# Side-chain changes in a minibinder against phosphoglycolate phosphatase

The target was phosphoglycolate phosphatase from Thermococcus sibiricus.

Target sequence: MIKAISIDIDGTITYPNRRLQENAVEAIRLAENLGIPVMLVTGNSACFAYAATILIGTTGPFIAEDGGVIGDKSNNRIFLGDMGDSMILWSELKKRYPNAEMSDTMKYGERRAGLVIKRTVPVEVVRGIIEELNLDLIAVDSGYAIHVKQPHVNKGEGIRNACQKLGITPEQVAHIGDGENDLDAFKVVGYRVAVAQAPEVLKREADHVTTKPYGDGGAEGIIHILKKFGYLEI

Starting binder sequence: MLSVEERIKQAIGFLKQLIKSQKLDVSEEELLKLIEKIVQIVKDNKDEFIYVYPSVKGGKVSVDYVPLDN

Co-folded model of the target and the binder:
């Protein structure tokens, strides 16, 4: 029985240009009004996720930095991840490649559980240094930036922790996502929804694929879950 | 830029939250040494943009910093 919804922000409740989509917000608020807490999930900072939680009005814990930071609307935070070996990596990378640059979001001090690097060097270079120095890190190229994080930090582990705060099991969560990093969420939740523009690797693992993309897909996915599990009439 | 005092307070706050979140075994003496290191780092770099971070490796907490480019 589904008792909560976890939902990705970028690409799932937004337009392609990352602007928040009104009908997705309306669907989130419908779920909340029906007694289903919604957990916002993002690769972005805890500050970003906290602001989204407050403005949208979700009651579930939020999951930020791809699972490295869990928080709530009272701004309590749990750090499942930390910087780990990230700054050892950064020092060596900058030494070898003076054109390496941290993302501007690092300058604001908002990141606690990962390093974000501009794509001025290839991700393969970053991975090479990780392997050479035997660092406990992984690097992912999002197409926008290179994200360096501890391997145990992922959306699925973030959802497990958030479930403890809600007093539910991950099998009682339905997850809606659009990216490959949502596969980690799919491994732990009880119901898996991919939006229409999601990559095939995610869609193949989904229990349901929406017909609409982006925030229209997020809204459709929420309504689908509510109807399927008896919270809304068919 | 935040004052030296506010930067120290924020870094100590983050250190304590990390210890609690990951249930790390840090003695009172170890915590004081980490706090003293934070204080020294921020005071020595009061006119610079720096990122002060705790991190965990093998259950051990350390604190360091990196300069931020501009």
């Amino acid at each position: 029985m589904i008792k909560a919804i976890s939902i990705d922000i970028d690409g799932t409740i937004t337009y392609p240009n990352r602007r928040l989509q009104e009908n997705a917000v309306e669907a989130i608020r419908l779920a909340e009004n029906l007694g289903i807490p919604v957990m916002l999930v993002t690769g972005n900072s805890a500050c970003f996720a906290y602001a989204a939680t407050i403005l949208i009005g979700t009651t579930g814990p939020f999951i930020a930095e791809d699972g490295g930071v869990i928080g709530d609307k009272s701004n309590n935070r749990i750090f499942l991840g930390d910087m780990g070996d990230s700054m050892i990596l950064w020092s060596e990378l900058k030494k070898r490649y003076p054109n390496a640059e941290m993302s501007d979001t690092m300058k604001y001090g908002e990141r606690r559980a990962g390093l974000v690097i501009k794509r001025t060097v290839p991700v393969e270079v970053v991975r090479g240094i990780i392997e050479e120095l035997n660092l406990d890190l992984i690097a992912v190229d999002s197409g926008y930036a290179i994200h360096v994080k501890q391997p145990h930090v992922n959306k699925g582990e973030g959802i497990r922790n958030a479930c403890q705060k809600l007093g539910i099991t991950p099998e009682q969560v339905a997850h809606i996502g659009d990216g490959e990093n949502d596969l980690d969420a799919f491994k732990v939740v009880g119901y898996r929804v991919a939006v229409a523009q999601a990559p095939e690797v995610l869609k193949r693992e989904a229990d349901h694929v929406t017909t609409k993309p982006y925030g229209d897909g997020g809204a459709e996915g929420i309504i689908h879950i509510l109807k399927k599990f008896g919270y809304l009439e068919i | 830029m935040l004052s030296v005092e506010e930067r120290i307070k924020q870094a100590i706050g983050f250190l304590k939250q990390l210890i609690k979140s990951q249930k790390l075994d840090v003695s009172e003496e170890e915590l004081l040494k980490l706090i003293e290191k934070i204080v020294q780092i921020v005071k020595d770099n009061k006119d610079e943009f720096i990122y002060v971070y705790p991190s965990v490796k093998g259950g051990k907490v350390s604190v360091d910093y990196v300069p931020l480019d501009n």

Every structure here was predicted, and every effect was computed by comparing modelled interfaces, not measured.

## Tyrosine 53 to valine and lysine 57 to asparagine

The first candidate changed two residues on the binder's first strand. Tyr53 had rested against the target's Met83 and Met87, and Lys57 had formed a salt bridge with its Asp85. Together, the changes left a far weaker binder in the prediction.

The complex could not be modelled reliably. Losing either the aromatic cover over the methionines or the charge pair might have been responsible.

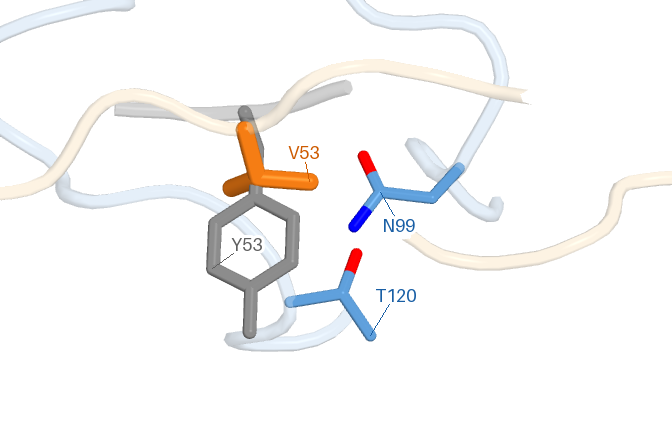
Tyrosine 53 to valine, with the old binder overlaid on the new pose, the old side chain gray, the new one orange and target Asn99 and Thr120 blue. Here and below, any dashes link polar atoms that lie close in one sampled model; the text goes by what most predictions agree on, which may be fewer bonds.

## Glutamine 10 to aspartate

Gln10, in the binder's first helix, had no consistent partner on the target. The aspartate variant was predicted to perform slightly better than the starting design, and it was carried forward.

Asp10 formed a salt bridge with target Arg112. Pairing a carboxylate with that positive side chain probably supplied the small gain.

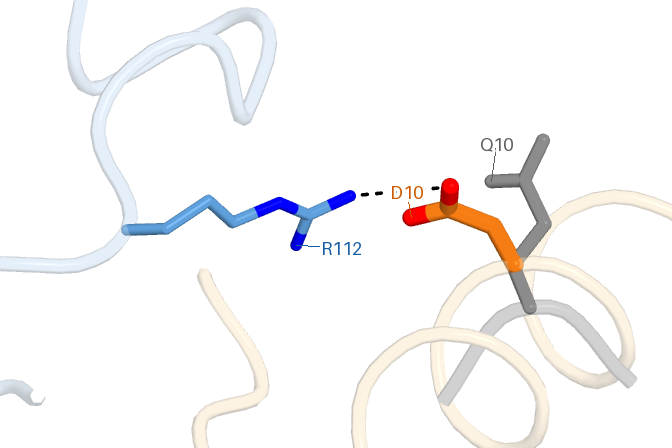
Glutamine 10 to aspartate, shown with target Arg112.

## Asparagine 70 to glutamate

Asn70, at the end of the binder's closing loop, made no lasting contact. Glutamate there was predicted to leave binding about the same and was not kept.

Glu70 sat near the target's Glu101, another negative charge. Any repulsion seemed to cost little, perhaps because a chain end can move away.

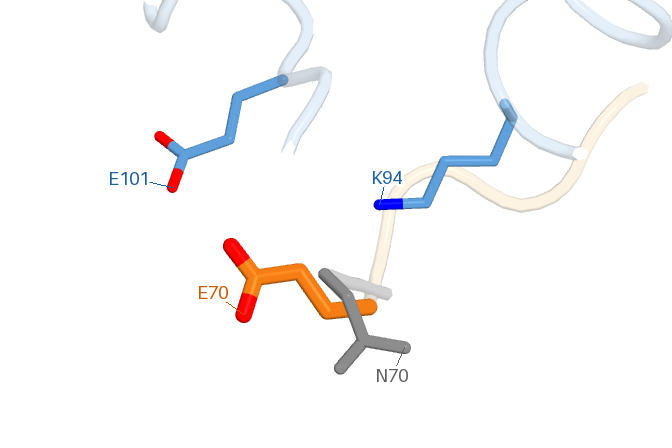
Asparagine 70 to glutamate, shown with target Lys94 and Glu101.

## Valine 56 to histidine

Val56, on the binder's first strand, lay against target Asp82 and hydrogen-bonded to it through the valine's backbone. The histidine variant showed a loss in computed affinity.

No dependable pose emerged, so the new contacts were unknown. Valine favors strands, and the larger, polar histidine may have disturbed the backbone's approach to the target.

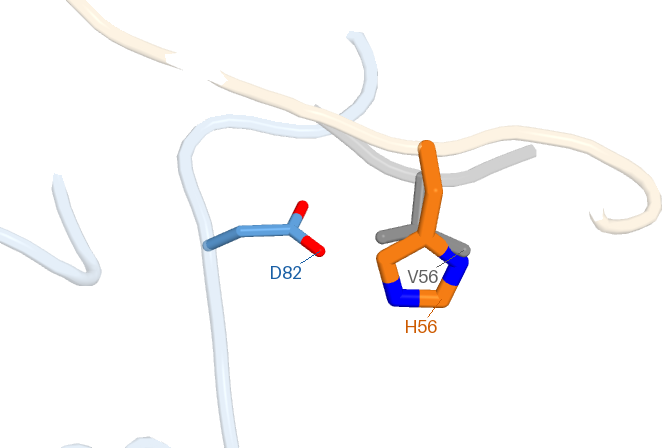
Valine 56 to histidine, shown with target Asp82.

## Glutamine 17 to tryptophan, leucine 18 to isoleucine and lysine 57 to tyrosine

In the binder's first helix, Gln17 touched target Phe79 and Leu18 touched target Asp82, while Lys57 on the strand paired with target Asp85. Replacing all three made for a much weaker predicted binder.

The candidate had no trustworthy placement on the target. Crowding by tryptophan and loss of the salt bridge were both plausible causes, but could not be separated.

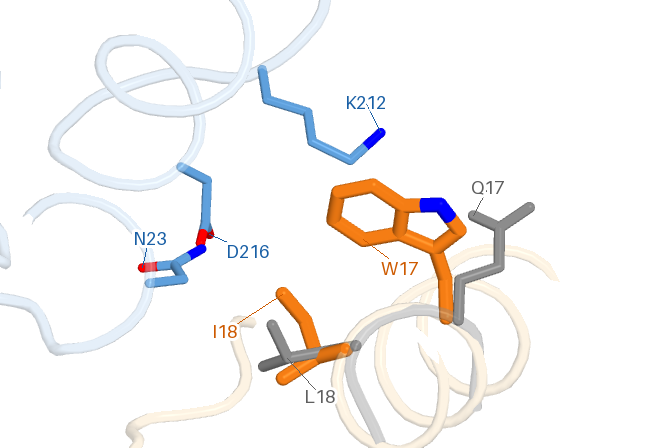
Leucine 18 to isoleucine and glutamine 17 to tryptophan, with the old binder overlaid on the new pose and target Asn23, Lys212 and Asp216 drawn.

## Leucine 18 to isoleucine

This time binder Leu18, which leaned on target Asp82, changed alone. In the prediction, the variant performed on par with the best design so far, and leucine stayed.

Ile18 reached target Phe79 as well as Asp82, but binder Phe14 left Phe79 and binder Gln22 changed hydrogen-bond partners. These shifts may have cancelled out. Isoleucine alone therefore did not explain the previous candidate's large drop.

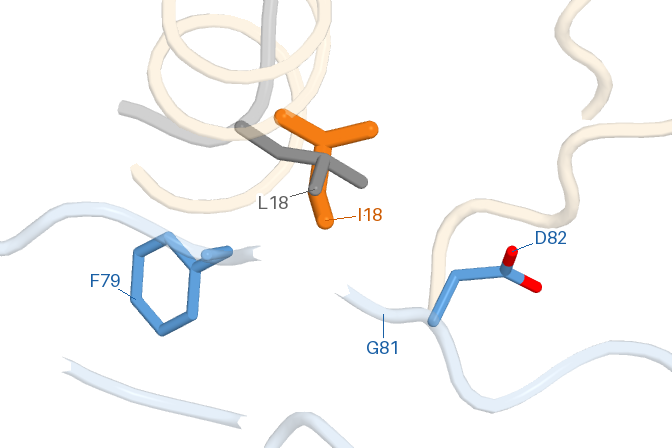
Leucine 18 to isoleucine, shown with target Phe79, Gly81 and Asp82.

## Glutamine 17 to valine

Binder Gln17 laid a polar side chain against the ring of target Phe79. Changing it to valine was predicted to strengthen binding, and the change was kept alongside Asp10.

Val17 still touched Phe79, and binder Leu18 now joined it, although binder Gln22 lost its hydrogen bond to that residue's backbone. A compact nonpolar group may have suited the ring with these particular neighbors.

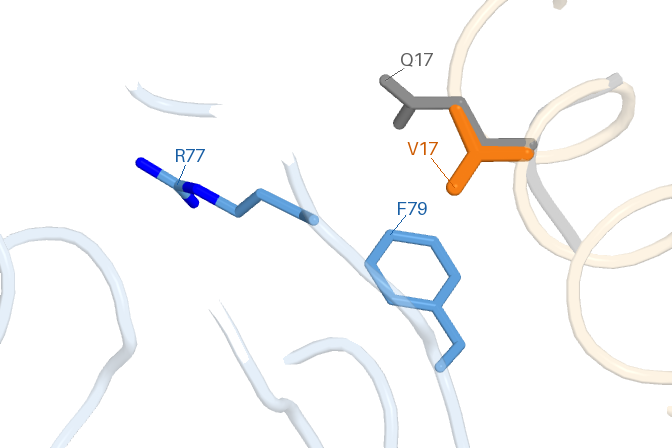
Glutamine 17 to valine, shown with target Arg77 and Phe79.

## Tyrosine 53 to isoleucine

The ring of binder Tyr53 spanned Met83 and Met87 on a target helix. With isoleucine in its place, modelled affinity fell sharply.

Ile53 reached only Met83. Binder Tyr51 lost its own contact with that methionine, and binder Asp10 lost its salt bridge. Methionines pack well against aromatic faces, and a shorter, branched side chain probably could not cover the same patch. That also fit the earlier candidate containing Val53.

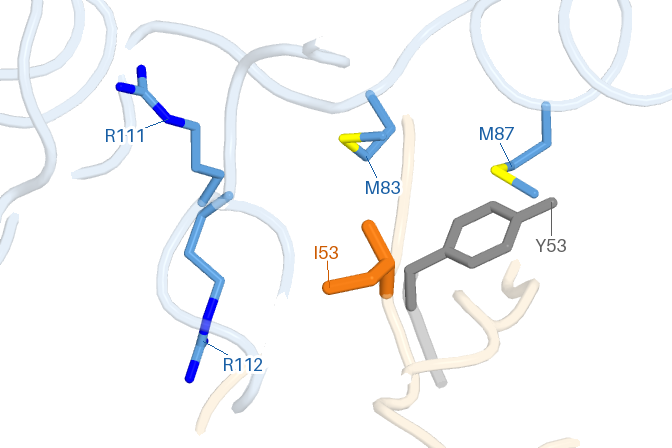
Tyrosine 53 to isoleucine, shown with target Met83, Met87, Arg111 and Arg112.

## Phenylalanine 14 to tryptophan

Phe14, in the binder's first helix, sat against target Phe79 and Arg112. Tryptophan left the design a weaker binder by prediction.

Trp14 kept both contacts and added target Arg77. However, the salt bridge from binder Asp10 disappeared, and binder Tyr51 and Ser55 lost target Met106 and Met83, respectively. Fitting the larger ring in this setting may have cost more than it gained.

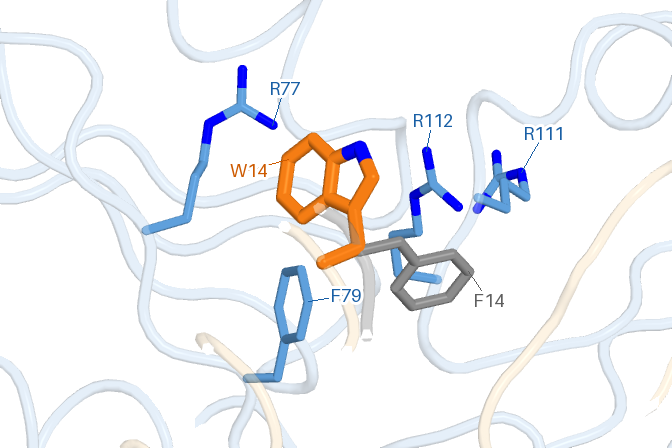
Phenylalanine 14 to tryptophan, shown with target Arg77, Phe79, Arg111 and Arg112.

## Phenylalanine 14 to tryptophan, leucine 18 to phenylalanine and phenylalanine 49 to asparagine

Binder Phe14 touched target Phe79 and Arg112, binder Leu18 touched target Phe79 and Asp82, and Phe49 in a binder loop had no regular partner. The triple variant was predicted to outperform the best design so far, and all three changes were carried forward.

Trp14 now met target Met83 along with Phe79 and Arg112, and the binder's Asp10 salt bridge survived. Phe18 lay against target Asp82, while Asn49 only grazed target Lys107. Since tryptophan alone had hurt, its companions may have let it settle differently, but no single change could be credited.

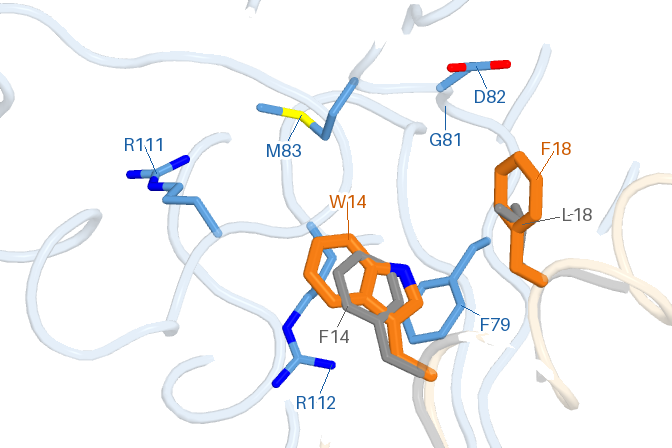
Phenylalanine 14 to tryptophan and leucine 18 to phenylalanine, with target residues including Phe79, Asp82, Met83 and Arg112.

## Valine 17 to glutamine and lysine 20 to glutamate

Both changes fell in the binder's first helix, where Val17 now touched target Arg77 and Phe79, and Lys20 had no stable contact. The variant showed a gain in predicted affinity and became the best design so far.

Gln17 stayed against Phe79 and hydrogen-bonded to the backbone of target Asn75, while binder Asn49 bonded to the backbone of target Lys107. Glu20 found no regular partner. Valine had earlier beaten glutamine, so either the new aromatic neighbors had altered that preference or the charge reversal helped indirectly, or perhaps both.

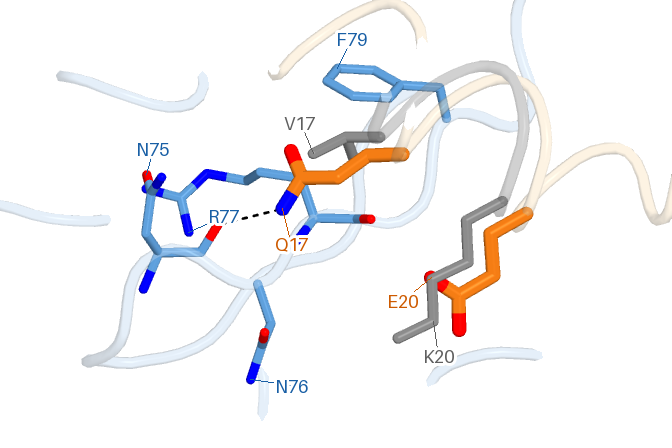
Valine 17 to glutamine and lysine 20 to glutamate, shown with target Asn75, Asn76, Arg77 and Phe79.

## Glutamine 40 to serine

Gln40, in the binder's second helix, did not engage the target. Serine gave an about equally good binder in the model and was not adopted.

Ser40 also stayed clear of the target, which probably explained the indifference.

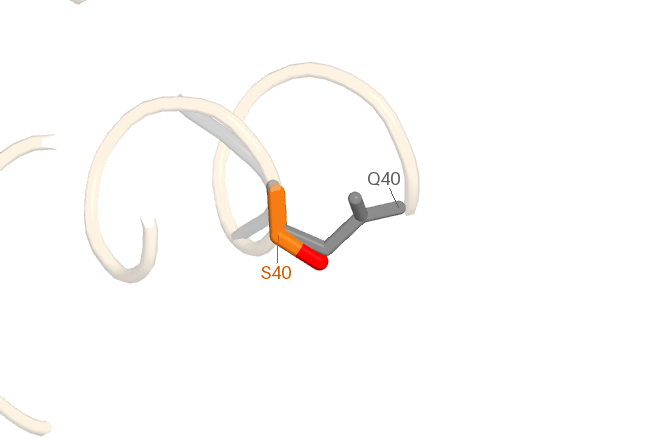
Glutamine 40 to serine, with no target residue close enough to draw.

## Glutamine 22 to arginine

Gln22, in the binder's first helix, hydrogen-bonded to the backbone of target Phe79. The arginine variant was computed to perform far worse than the best design so far.

Arg22 traded that bond for packing against Phe79 and a salt bridge with target Asp82. Along the binder helix, Asp10, Trp14 and Gln17 lost their respective contacts with target Arg112, Met83 and Phe79. The new charge pair apparently came at the cost of the helix's fit.

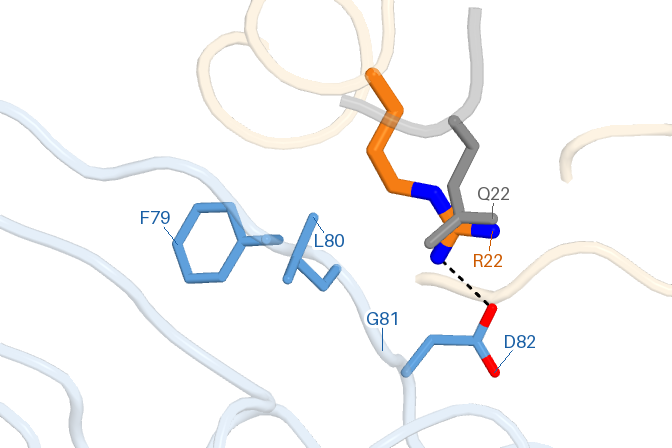
Glutamine 22 to arginine, shown with target Phe79, Leu80, Gly81 and Asp82.

## Serine 21 to tyrosine

Ser21, in the same binder helix, nestled against target Ile78 and Phe79 and hydrogen-bonded to the Phe79 backbone. Tyrosine was predicted to weaken binding greatly.

The binder's position became uncertain. A serine so close to the target strand probably left no room for a ring, and tyrosine's hydroxyl would lie too far out to make the same bond.

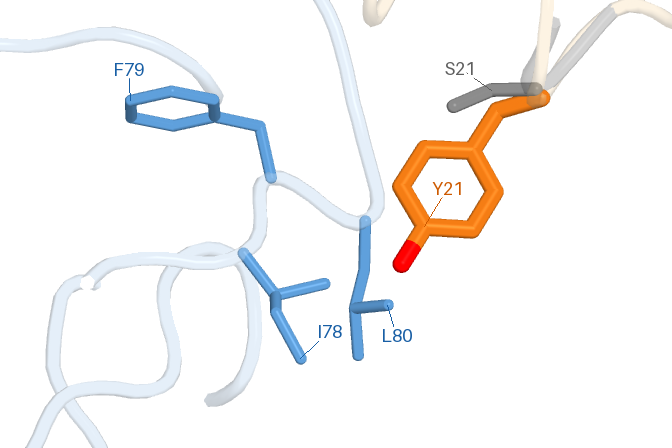
Serine 21 to tyrosine, with the old binder overlaid on the new pose and target Ile78, Phe79 and Leu80 drawn.

## Glycine 13 to aspartate, tryptophan 14 to tyrosine and aspartate 69 to asparagine

In the binder's first helix, Gly13 had no persistent contact and Trp14 touched target Phe79, Met83 and Arg112. Asp69, in its closing loop, paired with target Lys94. The combined changes brought no real shift in predicted affinity and were not kept.

Tyr14 held Phe79 and Arg112 but not Met83, and neither Asp13 nor Asn69 engaged the target. Binder Asp10 lost its salt bridge, while binder Lys57 regained one with target Asp85, so gains and losses may have balanced.

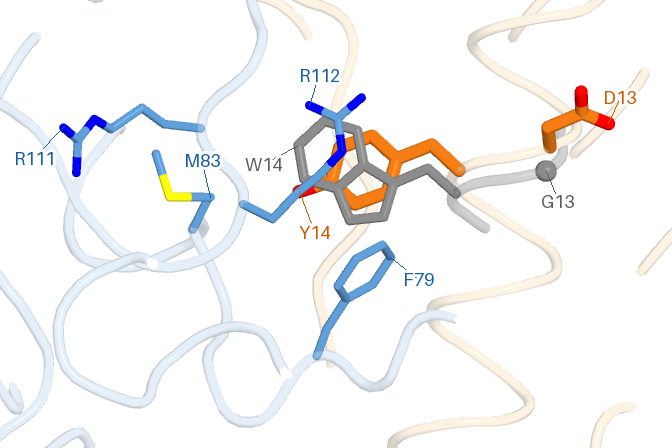
Tryptophan 14 to tyrosine and glycine 13 to aspartate, shown with target Phe79, Met83, Arg111 and Arg112.

## Serine 21 to tryptophan

This candidate again replaced the binder serine that touched target Ile78 and bonded to the Phe79 backbone. Tryptophan left a far weaker predicted binder.

As with tyrosine, no reliable complex was found. Both results suggested a need for small size, the hydrogen bond or both.

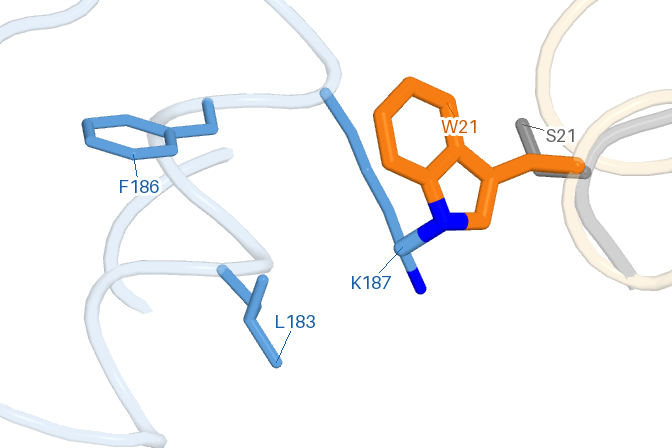
Serine 21 to tryptophan, with the old binder overlaid on the new pose and target Leu183, Phe186 and Lys187 drawn.

## Leucine 68 to tryptophan

Leu68, in the binder's closing loop, lay against target Met102 and Lys107. In the model, the tryptophan variant performed worse than the best design so far.

Trp68 kept both contacts and added target Met106, but the hydrogen bonds from binder Asn49 to target Lys107 and from binder Val56 to target Asp82 were lost. The extra bulk may have nudged the binder out of position.

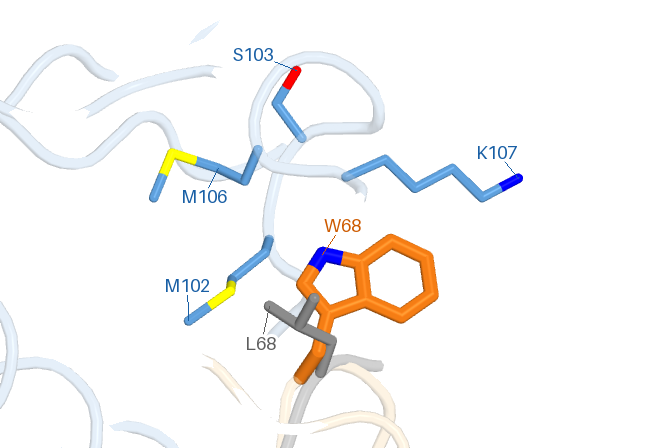
Leucine 68 to tryptophan, shown with target Met102, Ser103, Met106 and Lys107.

## Serine 55 to lysine

Ser55, on the binder's first strand, only brushed target Asp82 and Gly84. Lysine was predicted to weaken binding slightly.

Lys55 rested on Gly84 without forming a salt bridge to Asp82. Binder Val56 lost its backbone hydrogen bond, and binder Trp14 and Tyr51 lost target Met83 and Met106, respectively. The longer side chain probably hindered a close approach.

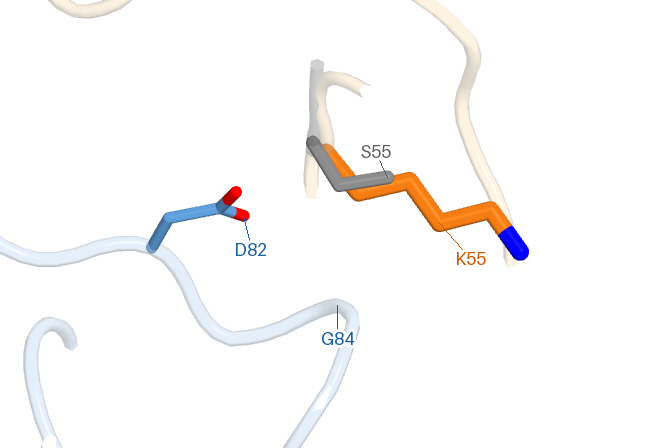
Serine 55 to lysine, shown with target Asp82 and Gly84.

## The resulting design and what the target wants

The best design overall came from valine 17 to glutamine with lysine 20 to glutamate. It differed from the start by Asp10, Trp14, Phe18, Glu20 and Asn49, and was predicted to bind far better, with a confidently modelled interface.

Final binder sequence: MLSVEERIKDAIGWLKQFIESQKLDVSEEELLKLIEKIVQIVKDNKDENIYVYPSVKGGKVSVDYVPLDN

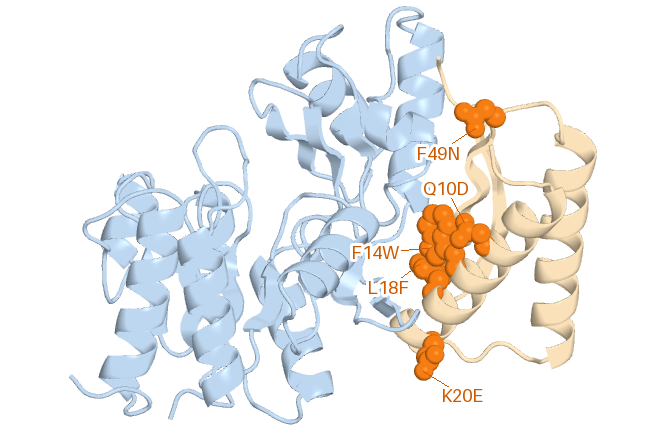
The whole final complex, with the target pale blue, the binder pale orange and side chains that differ from the start as orange spheres.

The predictions favored a binder helix fitted closely around target Phe79, with a small Ser21 and a neutral Gln22 bonding to that residue's backbone. They also favored an acid at binder position 10 for target Arg112, with an aromatic ring nearby at position 14. Tryptophan there was favored only in combination with Phe18 and Asn49, and valine and glutamine each served at position 17 in different settings.

On the binder's first strand, the preferred design used Tyr51 and Tyr53 to cover target Met83 and Met87, and the Val56 backbone to reach target Asp82. Binder Val66 and Leu68 added nonpolar contacts, Asn49 bonded to the target backbone and Asp69 paired with target Lys94. Tyr51 and Val66 were never varied, so their roles rested on modelled contacts alone.

The predictions argued most strongly against large rings at binder position 21, arginine at 22 and a short, branched residue at 53. Histidine at 56, tryptophan at 68 and, mildly, lysine at 55 were also disfavored. A larger side chain often added a contact while displacing others, so the predictions favored judging each change by the whole interface.